Researcher: The target is a putative bacterial pre-16S rRNA nuclease: MQEYSRLVGIDVGIKRIGIAQTDLLKTFSSPVGTYSPEQVFARLEGIVSESKVQAFIVGWPLQPDGSEGDTATMVQSFIDRLSATFPTIPIHKVDERYSSNEAMGLMIDAGLKRKKRKQKESVDRIAAAIILQRYLEENHS

The starting nanobody, numbered sequentially along its chain, is: QLQLVESGGGLVQAGGSMRLSCAASRNIIKYQMGWHRQAPGKQRELVAKIGRRIPGYADSVKGRFTISRDNTKNTVYLQMNSLKVEDTAVYYCAANSVDENTVYWGQGTQVTVSS

Co-folded model of the target and the binder:
């Protein structure tokens, strides 16, 4: 019998950290919210306490040419803290670059109206969910 | 509580087509819907999913199966074309929401594809 668990997606930024999670069947991803670095671990602890978390999926910053971005050290520091806080939950990195079609499809299924879907700010709000969707498509499970 | 009932399964020859239906006991507009299948001795696997409008498919069924939903009838469909023996399984309808800690399952409908 398949065990119910969620994946949790994380988009690490300097001032804001985006969180998304999957349903219990790991078939869809949806935004949870954005948090300051000071608030995000309390939220993650809440998520882990409310349901089983199979893994954290963290976006890895790459430049358009494929080189590591300026924030890679910051994201690694976040990952180190995440591992120390939740030592039994695996952490996987995912390339955070994505296509307009991936973003558009996810916004439609999250219920964003057509007008909002075209705004760059709406894409930024779902970045963690895009990271999760990428992982789901690559791993098919 | 949401109840799901599948119908439309049965015996079909390889290469044939079949349409499954999943009727819900109440409005499904807020739910992400899916079809899963379980072959004998295997784990249940995702076949097709659909959010508000955008479908997704397992690699093994892409191009052959089509999921759709009709929210006014509270029903989800799976059109299965070019059926293969390996599509033989019990097919289950599922409904869930990211905001809920519950998955709703139907009882399943048997699909048997003969060569």
């Amino acid at each position: 019998m398949q065990e119910y668990s969620r994946l949790v997606g994380i988009d690490v930024g300097i001032k804001r950290i985006g969180i998304a999670q999957t349903d219990l069947l790991k078939t869809f991803s949806s935004p949870v919210g954005t948090y300051s670095p000071e608030q995000v671990f309390a939220r993650l602890e809440g998520i882990v306490s409310e349901s089983k978390v199979q893994a954290f999926i963290v976006g890895w910053p790459l430049q358009p040419d494929g080189s590591e971005g300026d924030t890679a050290t910051m994201v690694q520091s976040f990952i180190d803290r995440l591992s120390a806080t939740f030592p039994t939950i695996p952490i996987h990195k995912v390339d955070e670059r994505y296509s307009s079609n991936e973003a558009m499809g996810l916004m439609i299924d999250a219920g964003l109206k057509r007008k909002k879907r075209k705004q760059k700010e709406s894409v930024d709000r779902i970045a963690a969910a895009i990271i999760l969707q990428r992982y789901l498509e690559e791993n098919h499970s | 509580q949401l109840q799901l009932v599948e119908s439309g399964g049965g015996l079909v020859q390889a290469g044939g087509s079949m349409r499954l239906s999943c009727a819900a006991s109440r409005n499904i507009i807020k739910y992400q819907m899916g079809w899963h299948r379980q072959a004998p001795g295997k784990q249940r696997e995702l076949v097709a999913k659909i959010g508000r409008r955008i479908p997704g498919y397992a690699d093994s069924v892409k191009g052959r199966f089509t999921i759709s939903r009709d929210n006014t009838k509270n029903t989800v469909y799976l059109q299965m074309n070019s059926l293969k023996v390996e599509d033989t399984a019990v097919y289950y309808c599922a409904a869930n929401s990211v905001d809920e800690n519950t998955v709703y399952w139907g009882q399943g409908t048997q699909v048997t594809v003969s060569s």

Modeller: All structures and binding effects here are computed rather than measured.

Researcher: What happens on changing the binder's arginine 53 to lysine and glutamate 100 to aspartate?

Modeller: Arg53 rests against target Ile108, and its backbone hydrogen-bonds to target Asp109, while the Glu100 backbone bonds to target Arg6. This design is predicted to bind far worse than the start. It has no reliable placement, so neither replacement can be singled out, but preserving charge is evidently not enough.

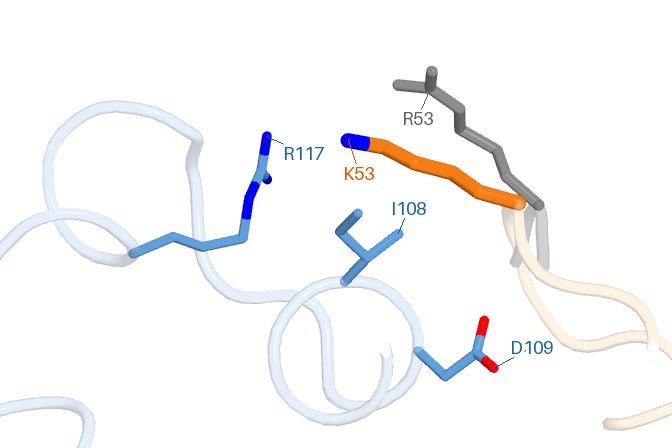
Arginine 53 to lysine on the earlier pose (old side chain gray, new orange), with target Ile108, Asp109 and Arg117 in blue. Each close-up shows one of several predicted models, with close polar atoms joined by dashes; the text counts only contacts that most of the models share.

Researcher: What about glutamine 32 to methionine with glycine 51 to tyrosine?

Modeller: Gln32 in CDR1 lies against target Phe28, and Gly51 in CDR2 grazes target Phe28 and Asp109. The pair comes out behind in the prediction. The binding geometry is uncertain, leaving the cause open.

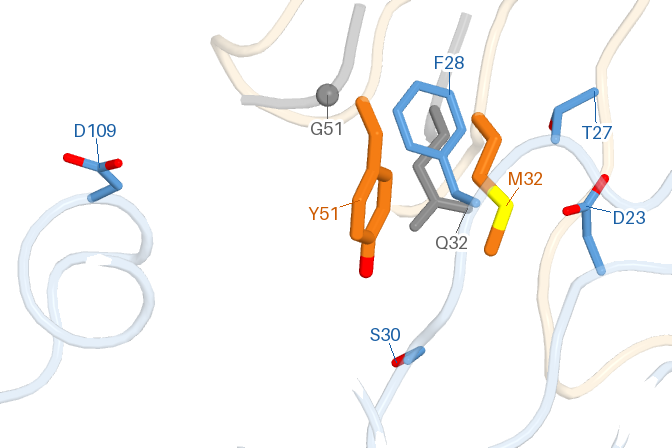
Glutamine 32 to methionine and glycine 51 to tyrosine, near target Phe28 and Asp109.

Researcher: And asparagine 101 to glutamate, in CDR3?

Modeller: Asn101 hydrogen-bonds to target Arg6. The design is expected to be a far weaker binder, with no dependable pose. An acid might seem suited to arginine, but nearby target Glu50 may repel it.

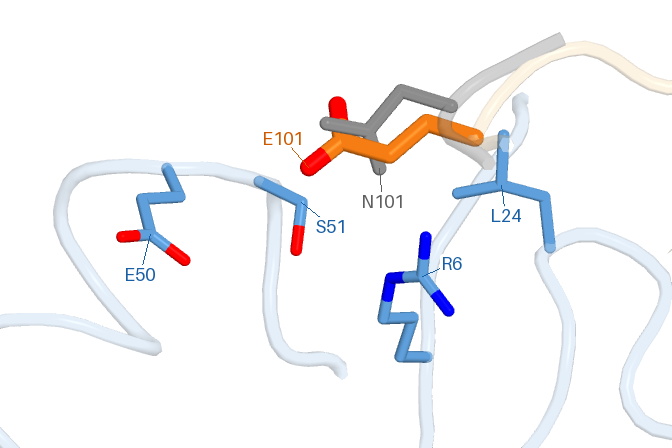
Asparagine 101 to glutamate on the earlier pose, near target Arg6 and Glu50.

Researcher: How does valine 98 to aspartate fare?

Modeller: Val98 in CDR3 nestles against target Gln21, Asp23 and Ser30, and its backbone bonds to target Arg6. The design is predicted to bind worse. Aspartate only brushes Gln21 and Ser30, perhaps because its charge is unwelcome beside Asp23.

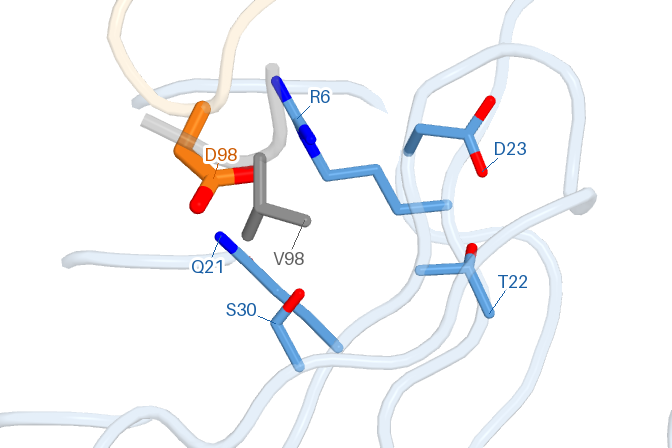
Valine 98 to aspartate, with target Gln21, Asp23 and Ser30.

Researcher: What does isoleucine 54 to threonine do?

Modeller: Ile54 in CDR2 contacts target Ile108 and Asp109, with a backbone hydrogen bond to the latter. Predicted binding is about the same. Threonine keeps that bond and trades the packing for another hydrogen bond to Asp109, plausibly an even exchange.

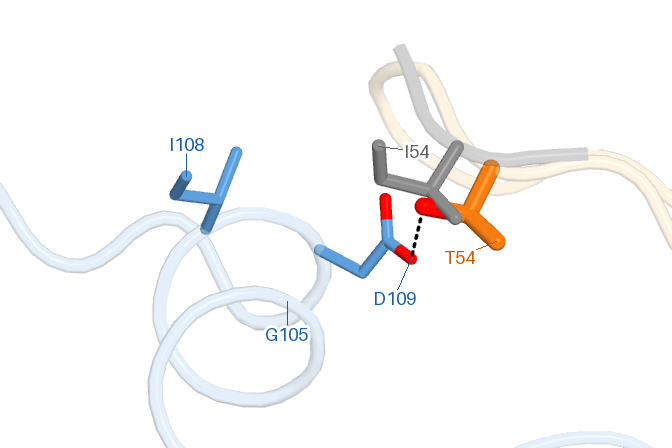
Isoleucine 54 to threonine, beside target Ile108 and Asp109.

Researcher: And glycine 51 to asparagine?

Modeller: Gly51 hardly reaches target Phe28 and Asp109. The design comes out level in the prediction. Asparagine settles against Phe28, but binder Arg52 loses its backbone bond to Asp109 and its contact with target Gly111, while binder Ile54 leaves target Ile108. Gains and losses may cancel.

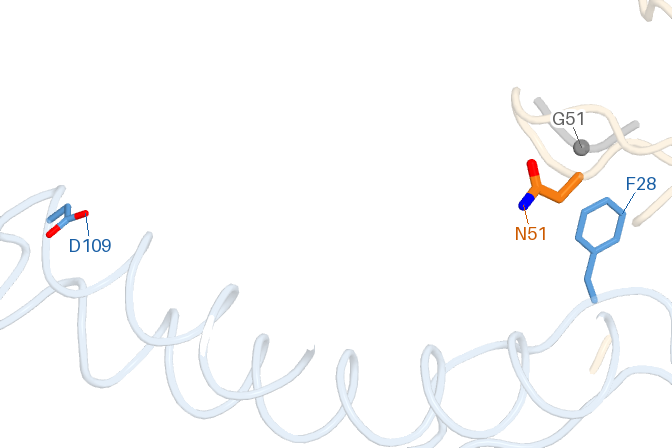
Glycine 51 to asparagine, with target Phe28 and Asp109.

Researcher: What about valine 98 to asparagine?

Modeller: Valine supplies packing against target Gln21, Asp23 and Ser30 and the backbone bond to target Arg6. An about equally strong binder is expected. Asparagine instead hydrogen-bonds to Ser30. Since it resembles aspartate in shape, charge looks like the cause of aspartate's penalty.

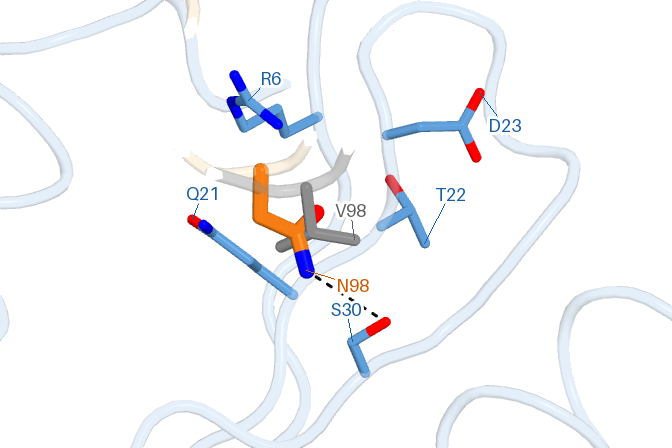
Valine 98 to asparagine, near target Gln21, Asp23 and Ser30.

Researcher: How does glycine 51 to tyrosine do alone?

Modeller: Glycine only skims target Phe28 and Asp109. This design comes out behind in the prediction and cannot be placed reliably. The site may have room for asparagine but not for an aromatic ring.

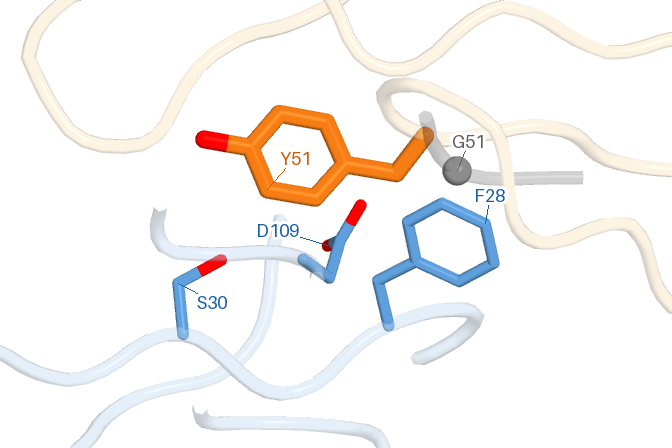
Glycine 51 to tyrosine, with target Phe28, Ser30 and Asp109.

Researcher: And asparagine 101 to aspartate?

Modeller: This replaces the amide bonded to target Arg6. The design is predicted to bind worse, and its pose is uncertain. Both acids fall behind despite their different lengths, suggesting that negative charge is the problem.

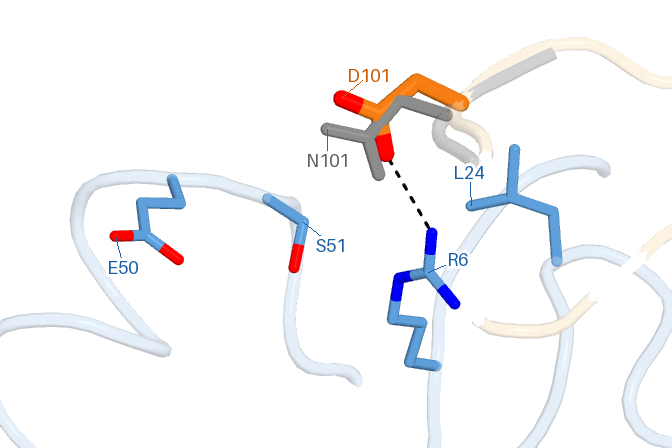
Asparagine 101 to aspartate, near target Arg6 and Glu50.

Researcher: What happens with alanine 94 to arginine?

Modeller: Ala94, at the base of CDR3, lightly touches target Leu25. A far weaker binder is expected. No trustworthy pose emerges, though a long, charged side chain probably sits poorly beside that leucine.

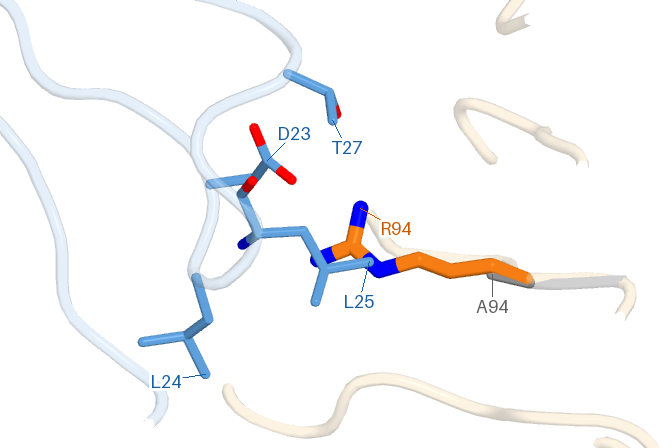
Alanine 94 to arginine on the earlier pose, near target Leu25 and Thr27.

Researcher: And valine 98 to glutamine?

Modeller: Valine lies against target Gln21, Asp23 and Ser30, its backbone bonded to target Arg6. Predicted binding hardly changes, so the start remains the best design so far. Glutamine hydrogen-bonds to Gln21 and Ser30, while binder Glu100 loses its backbone bond to Arg6. Again, a neutral amide seems tolerated.

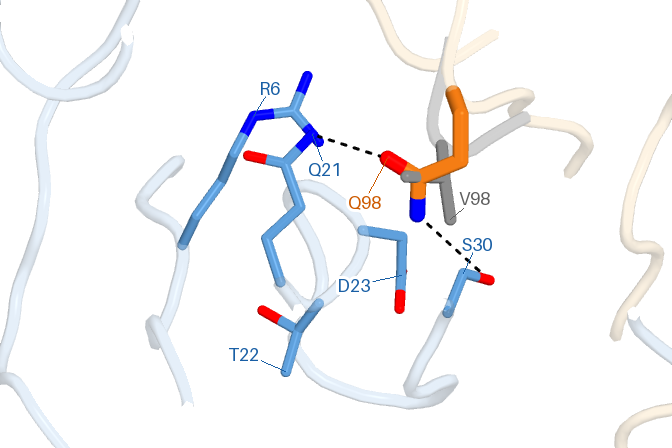
Valine 98 to glutamine, with target Arg6, Gln21 and Ser30.

Researcher: What does glutamine 32 to glycine do?

Modeller: Gln32 leans on target Phe28. The design is predicted to bind better and becomes the best design so far. Glycine makes only glancing contacts, but the binder shifts. Its His36 meets target Tyr4, its Arg52 meets Phe28, and its Lys49 switches hydrogen bonds from the backbone of target Thr27 to that of Leu25. Some packing on Thr27 and Phe28 is lost, yet removing the side chain may allow a better overall fit.

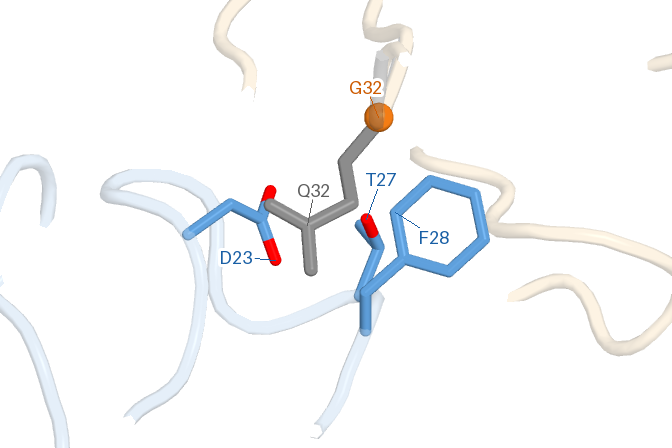
Glutamine 32 to glycine on the new pose, with target Asp23, Thr27 and Phe28.

Researcher: Keeping Gly32, what about tyrosine 31 to phenylalanine with alanine 94 to leucine?

Modeller: Tyr31 grazes target Phe28, as Ala94 does target Leu25. The pair comes out level in the prediction and is not kept. Phenylalanine stays peripheral, leucine contacts target Tyr4 and Leu25, and binder Ile54 reaches target His140. These contacts don't explain the absence of a gain.

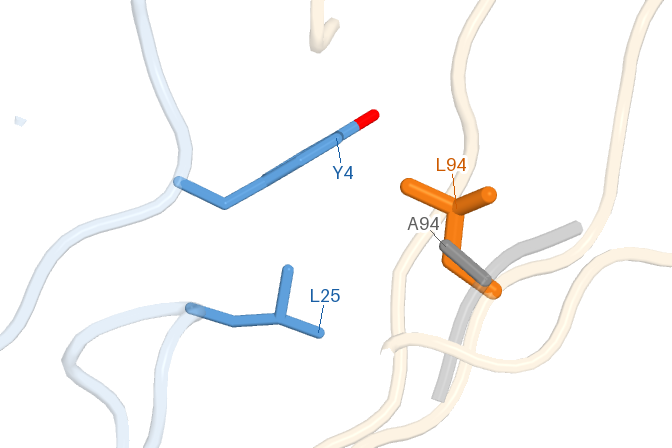
Alanine 94 to leucine, beside target Tyr4 and Leu25.

Researcher: And glycine 56 to phenylalanine with alanine 94 to tyrosine?

Modeller: Gly56 in CDR2 just reaches target His140, and Ala94 target Leu25. This design is expected to be a stronger binder, so both replacements carry forward. Phe56 lies against target Glu137 and His140, while Tyr94 covers Leu25 and hydrogen-bonds to target Thr27. Binder Arg52 gains bonds to target Ser29 and Ser30, and binder Arg53 a salt bridge to target Asp109, although some packing on target Tyr4 goes. The rings may fill unused space, but their contributions cannot be separated.

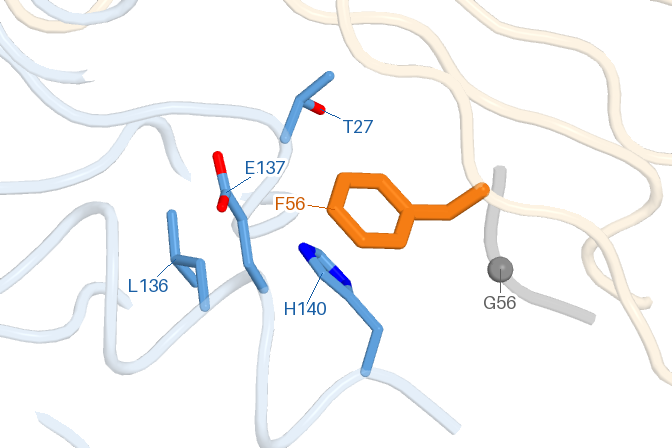
Glycine 56 to phenylalanine, near target Glu137 and His140.

Researcher: From there, how does asparagine 96 to serine fare?

Modeller: Asn96 in CDR3 touches target Asp23 and bonds to the backbone of target Leu24. Serine comes out ahead in the prediction, giving the best design so far. It hydrogen-bonds directly to Asp23, probably because a short hydroxyl side chain fits well there. Binder Arg53 and Asn101 gain bonds to the target backbone at Gly105 and Glu50 respectively, while binder Phe56 leaves target Glu137.

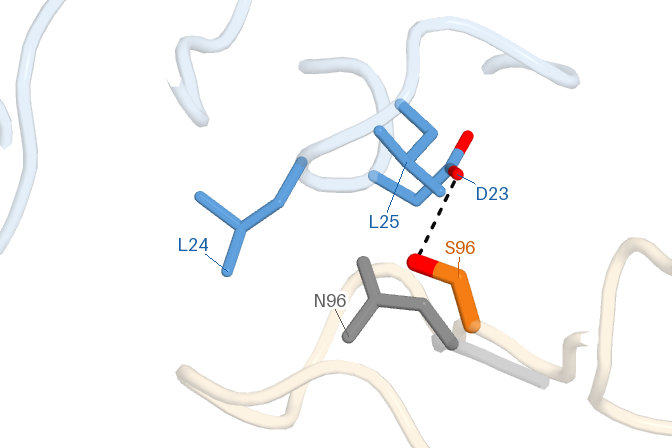
Asparagine 96 to serine, with target Asp23, Leu24 and Leu25.

Researcher: What about phenylalanine 56 to arginine with serine 96 to phenylalanine?

Modeller: Phe56 rests on target His140, and Ser96 bonds to target Asp23. The design is predicted to bind far worse. Arginine retains the His140 contact and bonds to the backbone of target Leu136. Phe96 presses against target Asp23, Leu25, Thr27 and Phe28, but serine's bond disappears, as does that between binder Tyr94 and Thr27. Covering an acid with a nonpolar ring may be costly, though either replacement could be responsible.

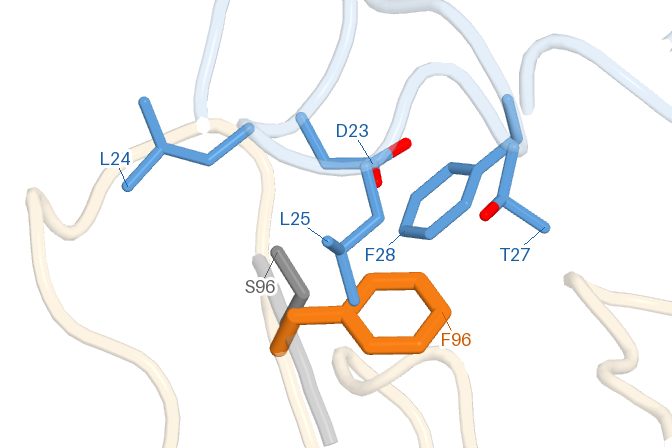
Serine 96 to phenylalanine, among target Asp23, Leu25, Thr27 and Phe28.

Researcher: And serine 96 to glutamate?

Modeller: Serine hydrogen-bonds to target Asp23. This design comes out far behind in the prediction, without a credible pose. A longer, negative side chain would likely crowd the site and repel Asp23.

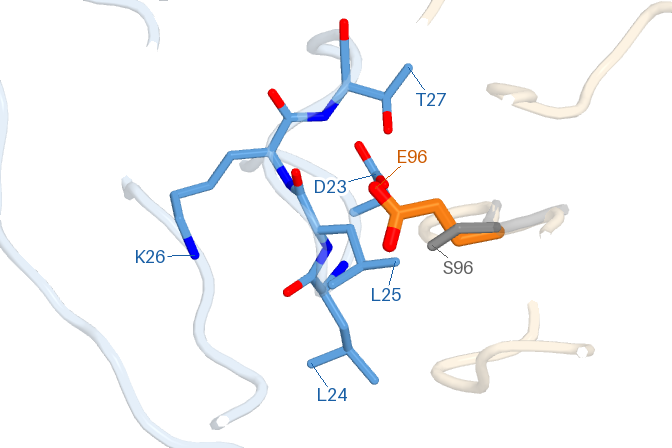
Serine 96 to glutamate on the earlier pose, near target Asp23 and Leu25.

Researcher: Which design ranks highest overall?

Modeller: The one carrying Gly32, Phe56, Tyr94 and Ser96, which is predicted to bind far better than the start: QLQLVESGGGLVQAGGSMRLSCAASRNIIKYGMGWHRQAPGKQRELVAKIGRRIPFYADSVKGRFTISRDNTKNTVYLQMNSLKVEDTAVYYCYASSVDENTVYWGQGTQVTVSS

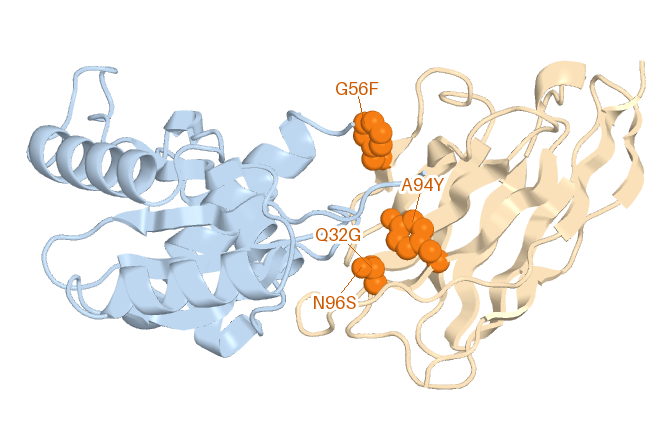
The final complex, with the target pale blue, the binder pale orange and side chains differing from the start as orange spheres.

Researcher: What does this target want from a binder?

Modeller: The predictions favor a close fit around target residues 21 to 30. On the binder, that means glycine at 32, a small hydrogen-bond donor at 96 facing target Asp23, and valine or a neutral amide at 98. Binder Tyr94, Val103 and Trp105 cover the hydrophobic patch around target Leu25, and binder Lys49 bonds to the neighboring backbone. Binder Arg52 and Arg53 engage the region around target Asp109, and the ring at 56, favored together with Tyr94, meets target His140.

The predictions disfavor acids at binder positions 96, 98 and 101, all near acidic target residues, as well as arginine at 94 and tyrosine at 51. Added contacts alone do not ensure better predicted binding, and a smaller side chain can serve better than a larger one.